# Substitutions in a minibinder against an isochorismatase-like protein

The target was a bacterial isochorismatase-like domain-containing protein.

Target sequence: MKPDKTAIVLIEYQNDFVSEGGAQHEAVRDVMRATNMLANSVALLDGARQAGLTILHVPISFAEGYPELSTRPYGILAGVIAARAFRRGSWGAQIADAMAPIDGEIVVEGKRGLDCFASTNIDFILRQHGITHLAIAGFLTNCCVESTMRSAYERGYHVATLIDCCATIGEEEQRVAITKDFPMFSLPMTGREFLAQFG

Starting binder sequence: MSDFEQPEKLTEEQREDALKLIDYLFENYGESEDNNIEFDVDELKKKFGLKLTKEQAQIIADQFKVLKPFPKKDLIDLVFLVFS

Structure prediction before any mutation:
Amino acid sequence: MKPDKTAIVLIEYQNDFVSEGGAQHEAVRDVMRATNMLANSVALLDGARQAGLTILHVPISFAEGYPELSTRPYGILAGVIAARAFRRGSWGAQIADAMAPIDGEIVVEGKRGLDCFASTNIDFILRQHGITHLAIAGFLTNCCVESTMRSAYERGYHVATLIDCCATIGEEEQRVAITKDFPMFSLPMTGREFLAQFG
Amino acid sequence: MSDFEQPEKLTEEQREDALKLIDYLFENYGESEDNNIEFDVDELKKKFGLKLTKEQAQIIADQFKVLKPFPKKDLIDLVFLVFS
Repeated sequence: MKPDKTAIVLIEYQNDFVSEGGAQHEAVRDVMRATNMLANSVALLDGARQAGLTILHVPISFAEGYPELSTRPYGILAGVIAARAFRRGSWGAQIADAMAPIDGEIVVEGKRGLDCFASTNIDFILRQHGITHLAIAGFLTNCCVESTMRSAYERGYHVATLIDCCATIGEEEQRVAITKDFPMFSLPMTGREFLAQFG
Repeated sequence: MSDFEQPEKLTEEQREDALKLIDYLFENYGESEDNNIEFDVDELKKKFGLKLTKEQAQIIADQFKVLKPFPKKDLIDLVFLVFS
């Protein structure tokens, strides 16, 4: 596998999900724990750095009062507002120390929705770097990860979903996404299986 | 997916061995609270005389760690899809 055509997409490894005290941490903690998701993700990031992959960190954040969102929000974004999650400048919106970007890695700005492509310039960045292959990881398995997978698939990327590096709010949601949805639009694999392609 | 390297397909014997390995893992670790277990796949292959390659056995063990909270059938289905 050629590392210069491959990127990992690290979705929302922010304190509000990852860290004790984060606005959404309690919601994802049980799945994170059951899957060892954070430790697996740290190993993925370390291996991707050693392999020379393109690394995209894709945090979500909102200005005070959530002006970027509909004046009549519903669904999961209404829940984000209610939880006061991912406020720009807050500790909760910062990428967690364990997954912190380093020099040479890309922090994609502009994510205001679920799909990494919809509100950002990620597709422009991927094209400029000649990326044809994406491995997708992060939060939530059946939401932003799945939305991004579906968009990448439809845009013609070769997509892997990193099943031990994703977490959502419940075991059933995790199971359905990984076993039913991911295989329709990607090649599901573990982070170790993915990194083995570059070793 | 042609451009991510897919693992080597399972022979009919290897499909039986994959099922044996899956059964063993669920029987012995399906209710384990230790989510940091690292399996020695070379020892598992030797213990059960499995004709799986090291890569095939490692993939199954790694996927088990992800899917162990779920019904065994889900792991069987995903494993056979991955090696198809």

All structures and outcomes here were predicted computationally, and none was checked by experiment.

## Variant 1: Phe4→Asp

For Phe4→Asp, predicted binding was far lower than for the starting design, the first incumbent. Phe4, in the binder's N-terminal loop, had nestled among target Met1, His133, His158, Val159, Ala160, Phe194 and Gln197. The variant could not be placed reliably, probably because a small, charged side chain suited this largely nonpolar pocket poorly.

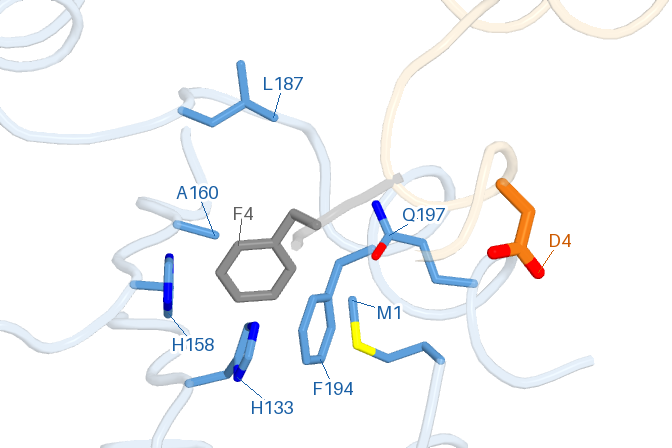
Phe4→Asp overlaid on the earlier pose, with the old side chain gray, the new one orange, and target Met1, His133, His158, Ala160, Leu187, Phe194 and Gln197 blue. Here and below, any dashes link polar atoms that lie close in one sampled model; the discussion ignores those that don't recur across predictions.

## Variant 2: Asp62→Met + Lys65→Ile

The model said that Asp62→Met + Lys65→Ile greatly weakened the interface. In binder helix 3, Asp62 had formed a salt bridge with target Arg192, while Lys65 held a like charge near that arginine. No dependable pose emerged. Losing the bridge may have outweighed any relief from repulsion.

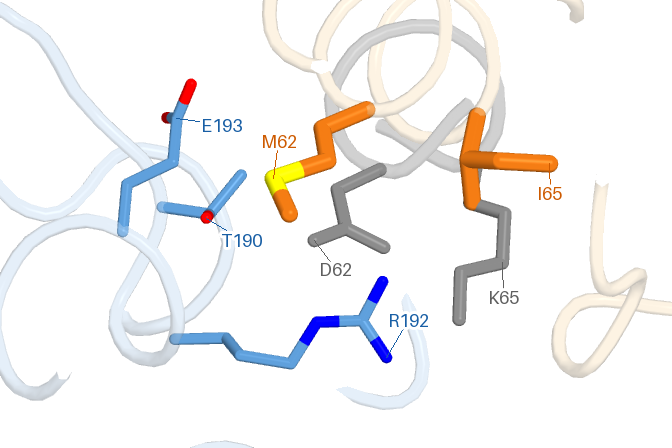
Asp62→Met + Lys65→Ile beside target Thr190, Arg192 and Glu193.

## Variant 3: Asp3→Ile + Phe4→Ile

The Asp3→Ile + Phe4→Ile variant was predicted to engage the target far less strongly than the incumbent. Binder Asp3 had rested against target His133, beside the pocket, and the new binding mode was uncertain. Hydrophobicity alone may not have replaced the aromatic ring, although either substitution could have contributed.

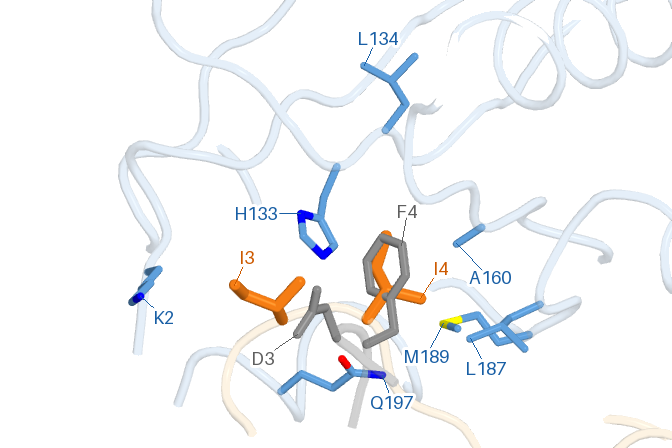
Asp3→Ile + Phe4→Ile with target residues including His133, Leu134, Ala160 and Gln197.

## Variant 4: Asp62→Gln

Our model estimated that Asp62→Gln diminished binding. A neutral amide could not reproduce the salt bridge to target Arg192, and the complex had no trustworthy arrangement. This single substitution suggested that the negative charge mattered, though glutamine was also longer.

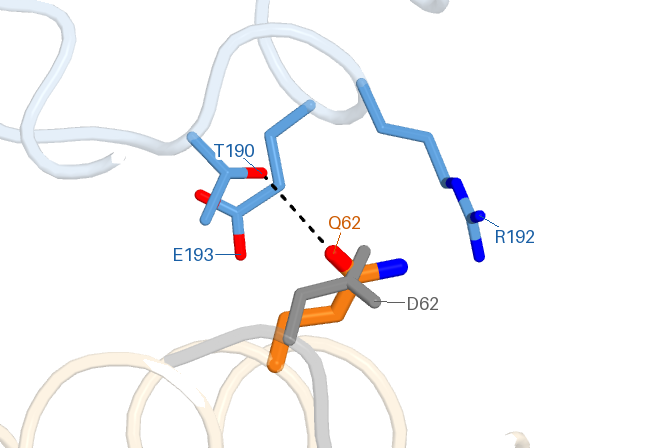
Asp62→Gln near target Thr190, Arg192 and Glu193.

## Variant 5: Leu78→Met

The predicted grip of the Leu78→Met variant tightened, and it became the incumbent. In binder helix 4, leucine had only grazed target Ile163, Pro183 and Pro188, whereas methionine settled against target Ile178, Thr179 and Pro188. Its longer, flexible chain probably reached this mostly nonpolar patch more easily. Elsewhere, binder Phe4 gained target Leu187, while binder Leu67 eased away from target Thr179.

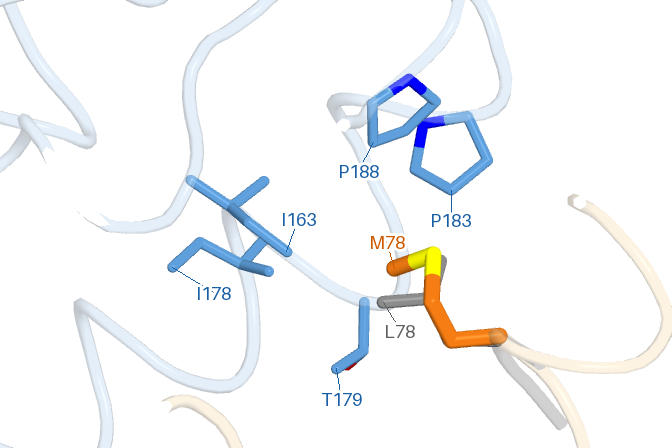
Leu78→Met among target Ile163, Ile178, Thr179, Pro183 and Pro188.

## Variant 6: Ile59→Ala + Leu67→Gln

For Ile59→Ala + Leu67→Gln, computed binding was far lower. In binder helix 3, Ile59 had leaned on target Glu193, and Leu67 had skimmed target Ile178 and Thr179. The variant lacked a reliable placement. Shrinking one side chain and making the other polar plausibly removed useful hydrophobic surface.

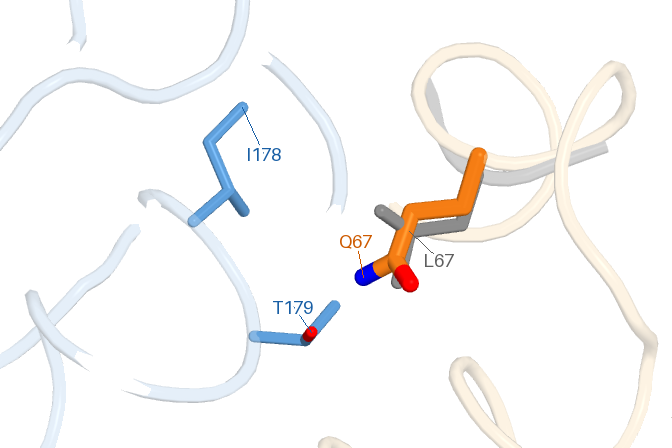
Leu67→Gln beside target Ile178 and Thr179.

## Variant 7: Phe4→Pro

According to the model, Phe4→Pro weakened the interface. Proline left the pocket and merely brushed target Gln197. Binder Asp3 lost target His133, and binder Glu5 lost its backbone hydrogen bond to target Gln197, despite new contacts elsewhere with target Met1 and Thr190. The phenyl ring seemed to have anchored the surrounding loop.

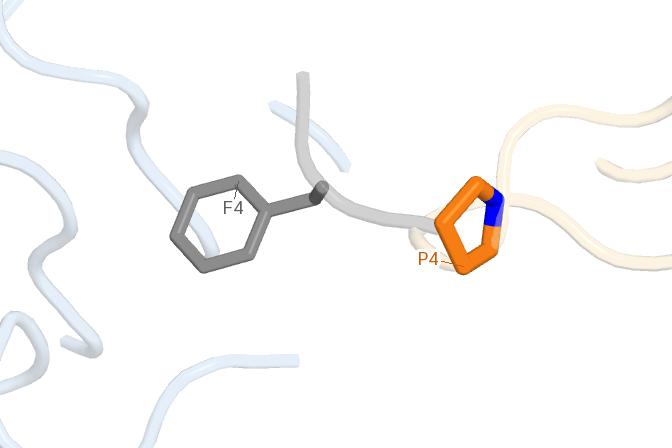
Phe4→Pro, with the old binder superimposed on the new pose and no target residue close enough to draw.

## Variant 8: Asp3→Thr + Met78→Val

The Asp3→Thr + Met78→Val variant was expected to engage the target less strongly than the incumbent. Threonine gave up target His133. Valine, probably too short, kept target Thr179 but lost Ile178 and Pro188. Binder Phe4 also shifted its contacts, and binder Asp62 approached the like charge of target Glu193, so no single cause stood out.

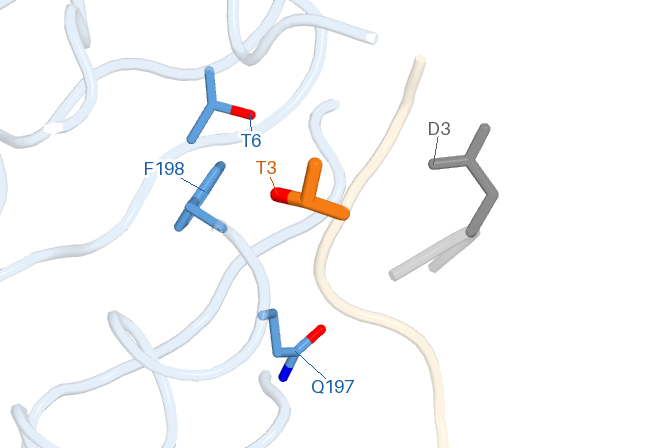
Asp3→Thr near target Thr6, Gln197 and Phe198, with the old binder superimposed on the new pose.

## Variant 9: Asp3→Glu + Glu38→Asp + Gln63→Trp

Our model estimated that Asp3→Glu + Glu38→Asp + Gln63→Trp reduced binding. In binder helix 3, tryptophan preserved glutamine's hydrogen bond to target Glu193 and added packing against target Ile163. However, binder Glu3 only skirted target His133, and the shorter Asp38, in a binder loop, lost the salt bridge to target Arg192. These losses may have masked a useful tryptophan.

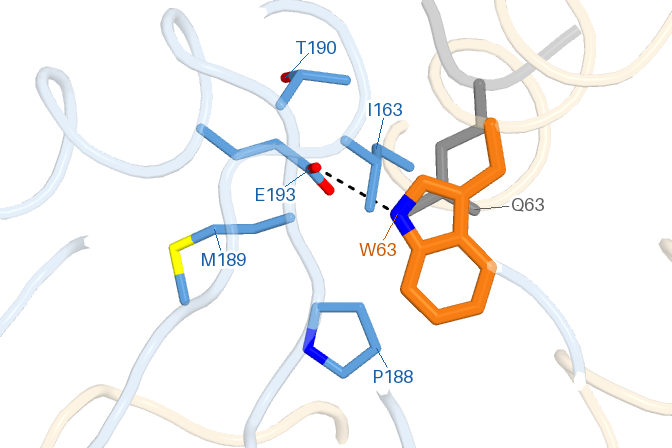
Gln63→Trp among target Ile163, Pro188, Met189, Thr190 and Glu193.

## Variant 10: Ser2→Met + Phe4→Ser + Gln6→Trp

The modelled grip of the Ser2→Met + Phe4→Ser + Gln6→Trp variant loosened. Binder Ser2 had touched target Leu187 and binder Phe4 had filled the pocket, but neither replacement made a lasting contact. Binder Trp6 lay against target Gln197, apparently too little compensation for the vacated pocket and a lost backbone hydrogen bond from binder Glu5.

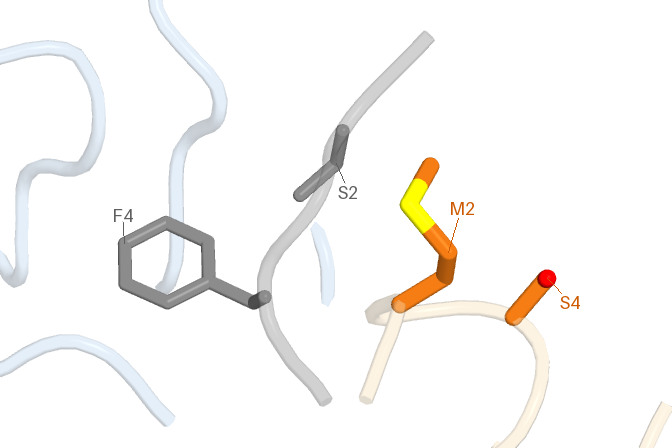
Ser2→Met + Phe4→Ser, with the old binder superimposed on the new pose and no target residue within drawing range.

## Variant 11: Asp3→Glu + Glu5→Lys

For Asp3→Glu + Glu5→Lys, predicted binding was about steady, and the incumbent stayed. Binder residue 3 moved from target His133 to His158, while binder Ser2 gained a backbone hydrogen bond to target His133. The charge reversal at binder position 5 was probably tolerated because its hydrogen bond to target Gln197 used the backbone.

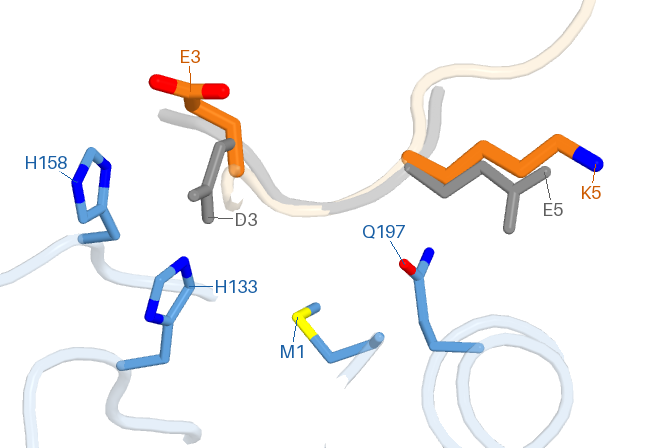
Asp3→Glu + Glu5→Lys near target Met1, His133, His158 and Gln197.

## Variant 12: Asn36→Thr + Ile59→Arg

The model said that Asn36→Thr + Ile59→Arg weakened the interface. The binder's loop residue Asn36 had hydrogen-bonded to the target's own Asn36, which threonine scarcely reached. Arginine kept the packing against target Glu193 and added a salt bridge to it. The lost hydrogen bond, or the cost of desolvating arginine, may have exceeded that gain.

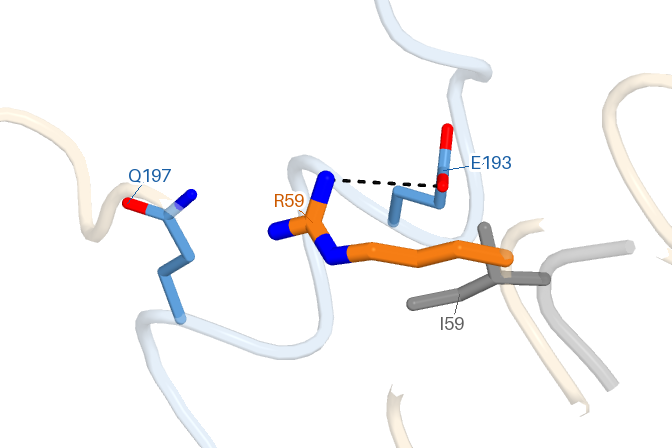
Ile59→Arg beside target Glu193 and Gln197.

## Variant 13: Asp3→Ala + Glu5→Lys + Pro69→Ile

The Asp3→Ala + Glu5→Lys + Pro69→Ile variant was predicted to engage the target more strongly than the incumbent, and replaced it. Pro69, in a binder loop, had hardly met target Glu171, whereas isoleucine packed against target Ala34 and Glu171. The N-terminal contacts resembled those of variant 11, which pointed toward the added packing as the cause, although a contribution from binder Ala3 could not be excluded.

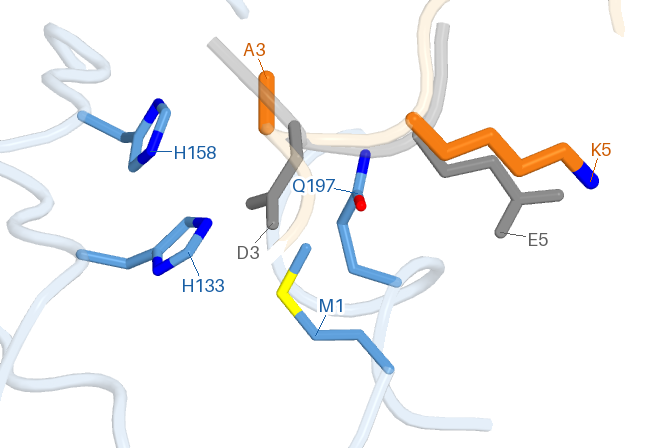
Asp3→Ala + Glu5→Lys near target Met1, His133, His158 and Gln197.

## Variant 14: Gln63→Trp + Leu67→Phe

Our model estimated that Gln63→Trp + Leu67→Phe boosted binding, and both were carried forward. These helix 3 positions had made only glancing contacts in the incumbent. Tryptophan now lay against target Ile163 and Glu193, hydrogen-bonding to the latter, and phenylalanine covered target Ile178 and Thr179. Binder Met78 traded target Ile178 for Pro183. The larger rings probably filled spare room, but neither was tested alone.

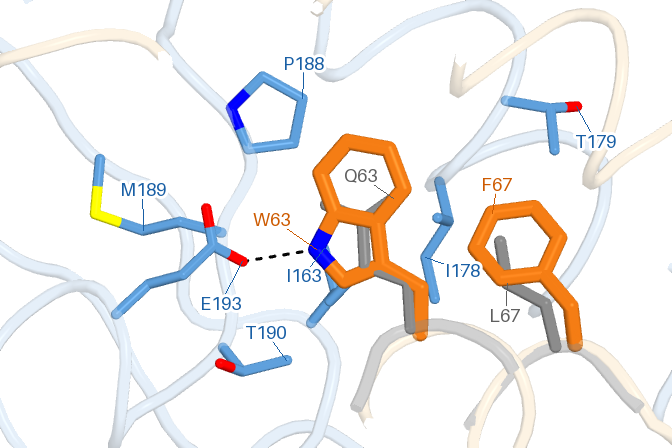
Gln63→Trp + Leu67→Phe with target residues including Ile163, Ile178, Thr179 and Glu193.

## Variant 15: Met1→His + Lys5→Thr + Pro71→Gln

The computed grip of the Met1→His + Lys5→Thr + Pro71→Gln variant neither tightened nor loosened appreciably, so the incumbent remained. Histidine lost the contact of binder Met1 with target Lys5, and glutamine lost proline's faint touch on target Arg175. Threonine kept the backbone hydrogen bond to target Gln197 and added packing there. These loop positions appeared tolerant, unless their effects cancelled.

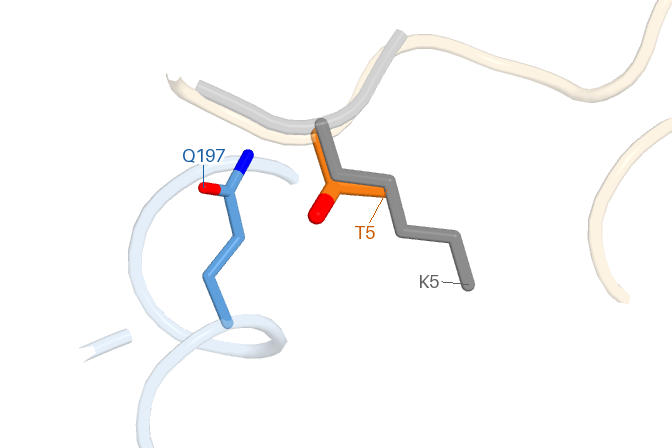
Binder Lys5→Thr beside target Gln197.

## The final design

The best design was variant 14, carrying Asp3→Ala + Glu5→Lys + Gln63→Trp + Leu67→Phe + Pro69→Ile + Leu78→Met. It was predicted to bind far better than the start, with a confidently modelled interface.

Final binder sequence: MSAFKQPEKLTEEQREDALKLIDYLFENYGESEDNNIEFDVDELKKKFGLKLTKEQAQIIADWFKVFKIFPKKDLIDMVFLVFS

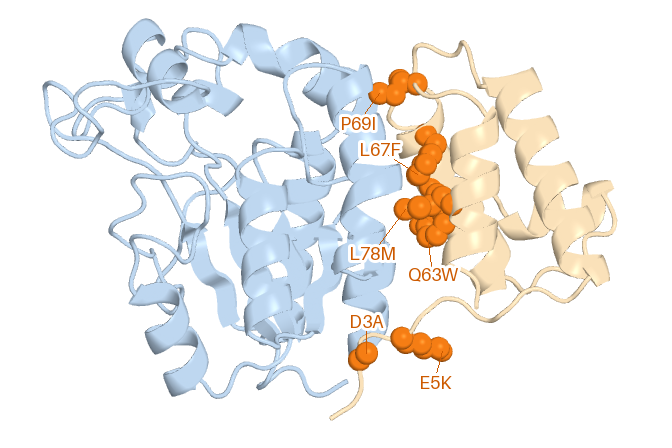
The final complex, with the target pale blue, the binder pale orange, and side chains that differ from the start as orange spheres.

## What this target wanted from a binder

The predictions favored phenylalanine at binder position 4, in the pocket around target His133, His158 and Phe194. They also favored keeping binder Glu38 and Asp62 as acidic partners for target Arg192. Binder Asn36 and Ile59 seemed worth retaining, though they were changed only in combinations.

Predicted gains came with fuller nonpolar packing: flexible methionine at binder position 78 and, within combined substitutions, aromatic rings at 63 and 67 and isoleucine at 69. Binder position 5, which bonded through its backbone, accepted varied side chains.

The predictions disfavored replacing binder Phe4, even with another nonpolar residue, and neutralizing binder Asp62. Combinations that shortened binder residues 38, 59 or 78, or made 67 polar, also fared worse, and an added salt bridge did not guarantee a gain.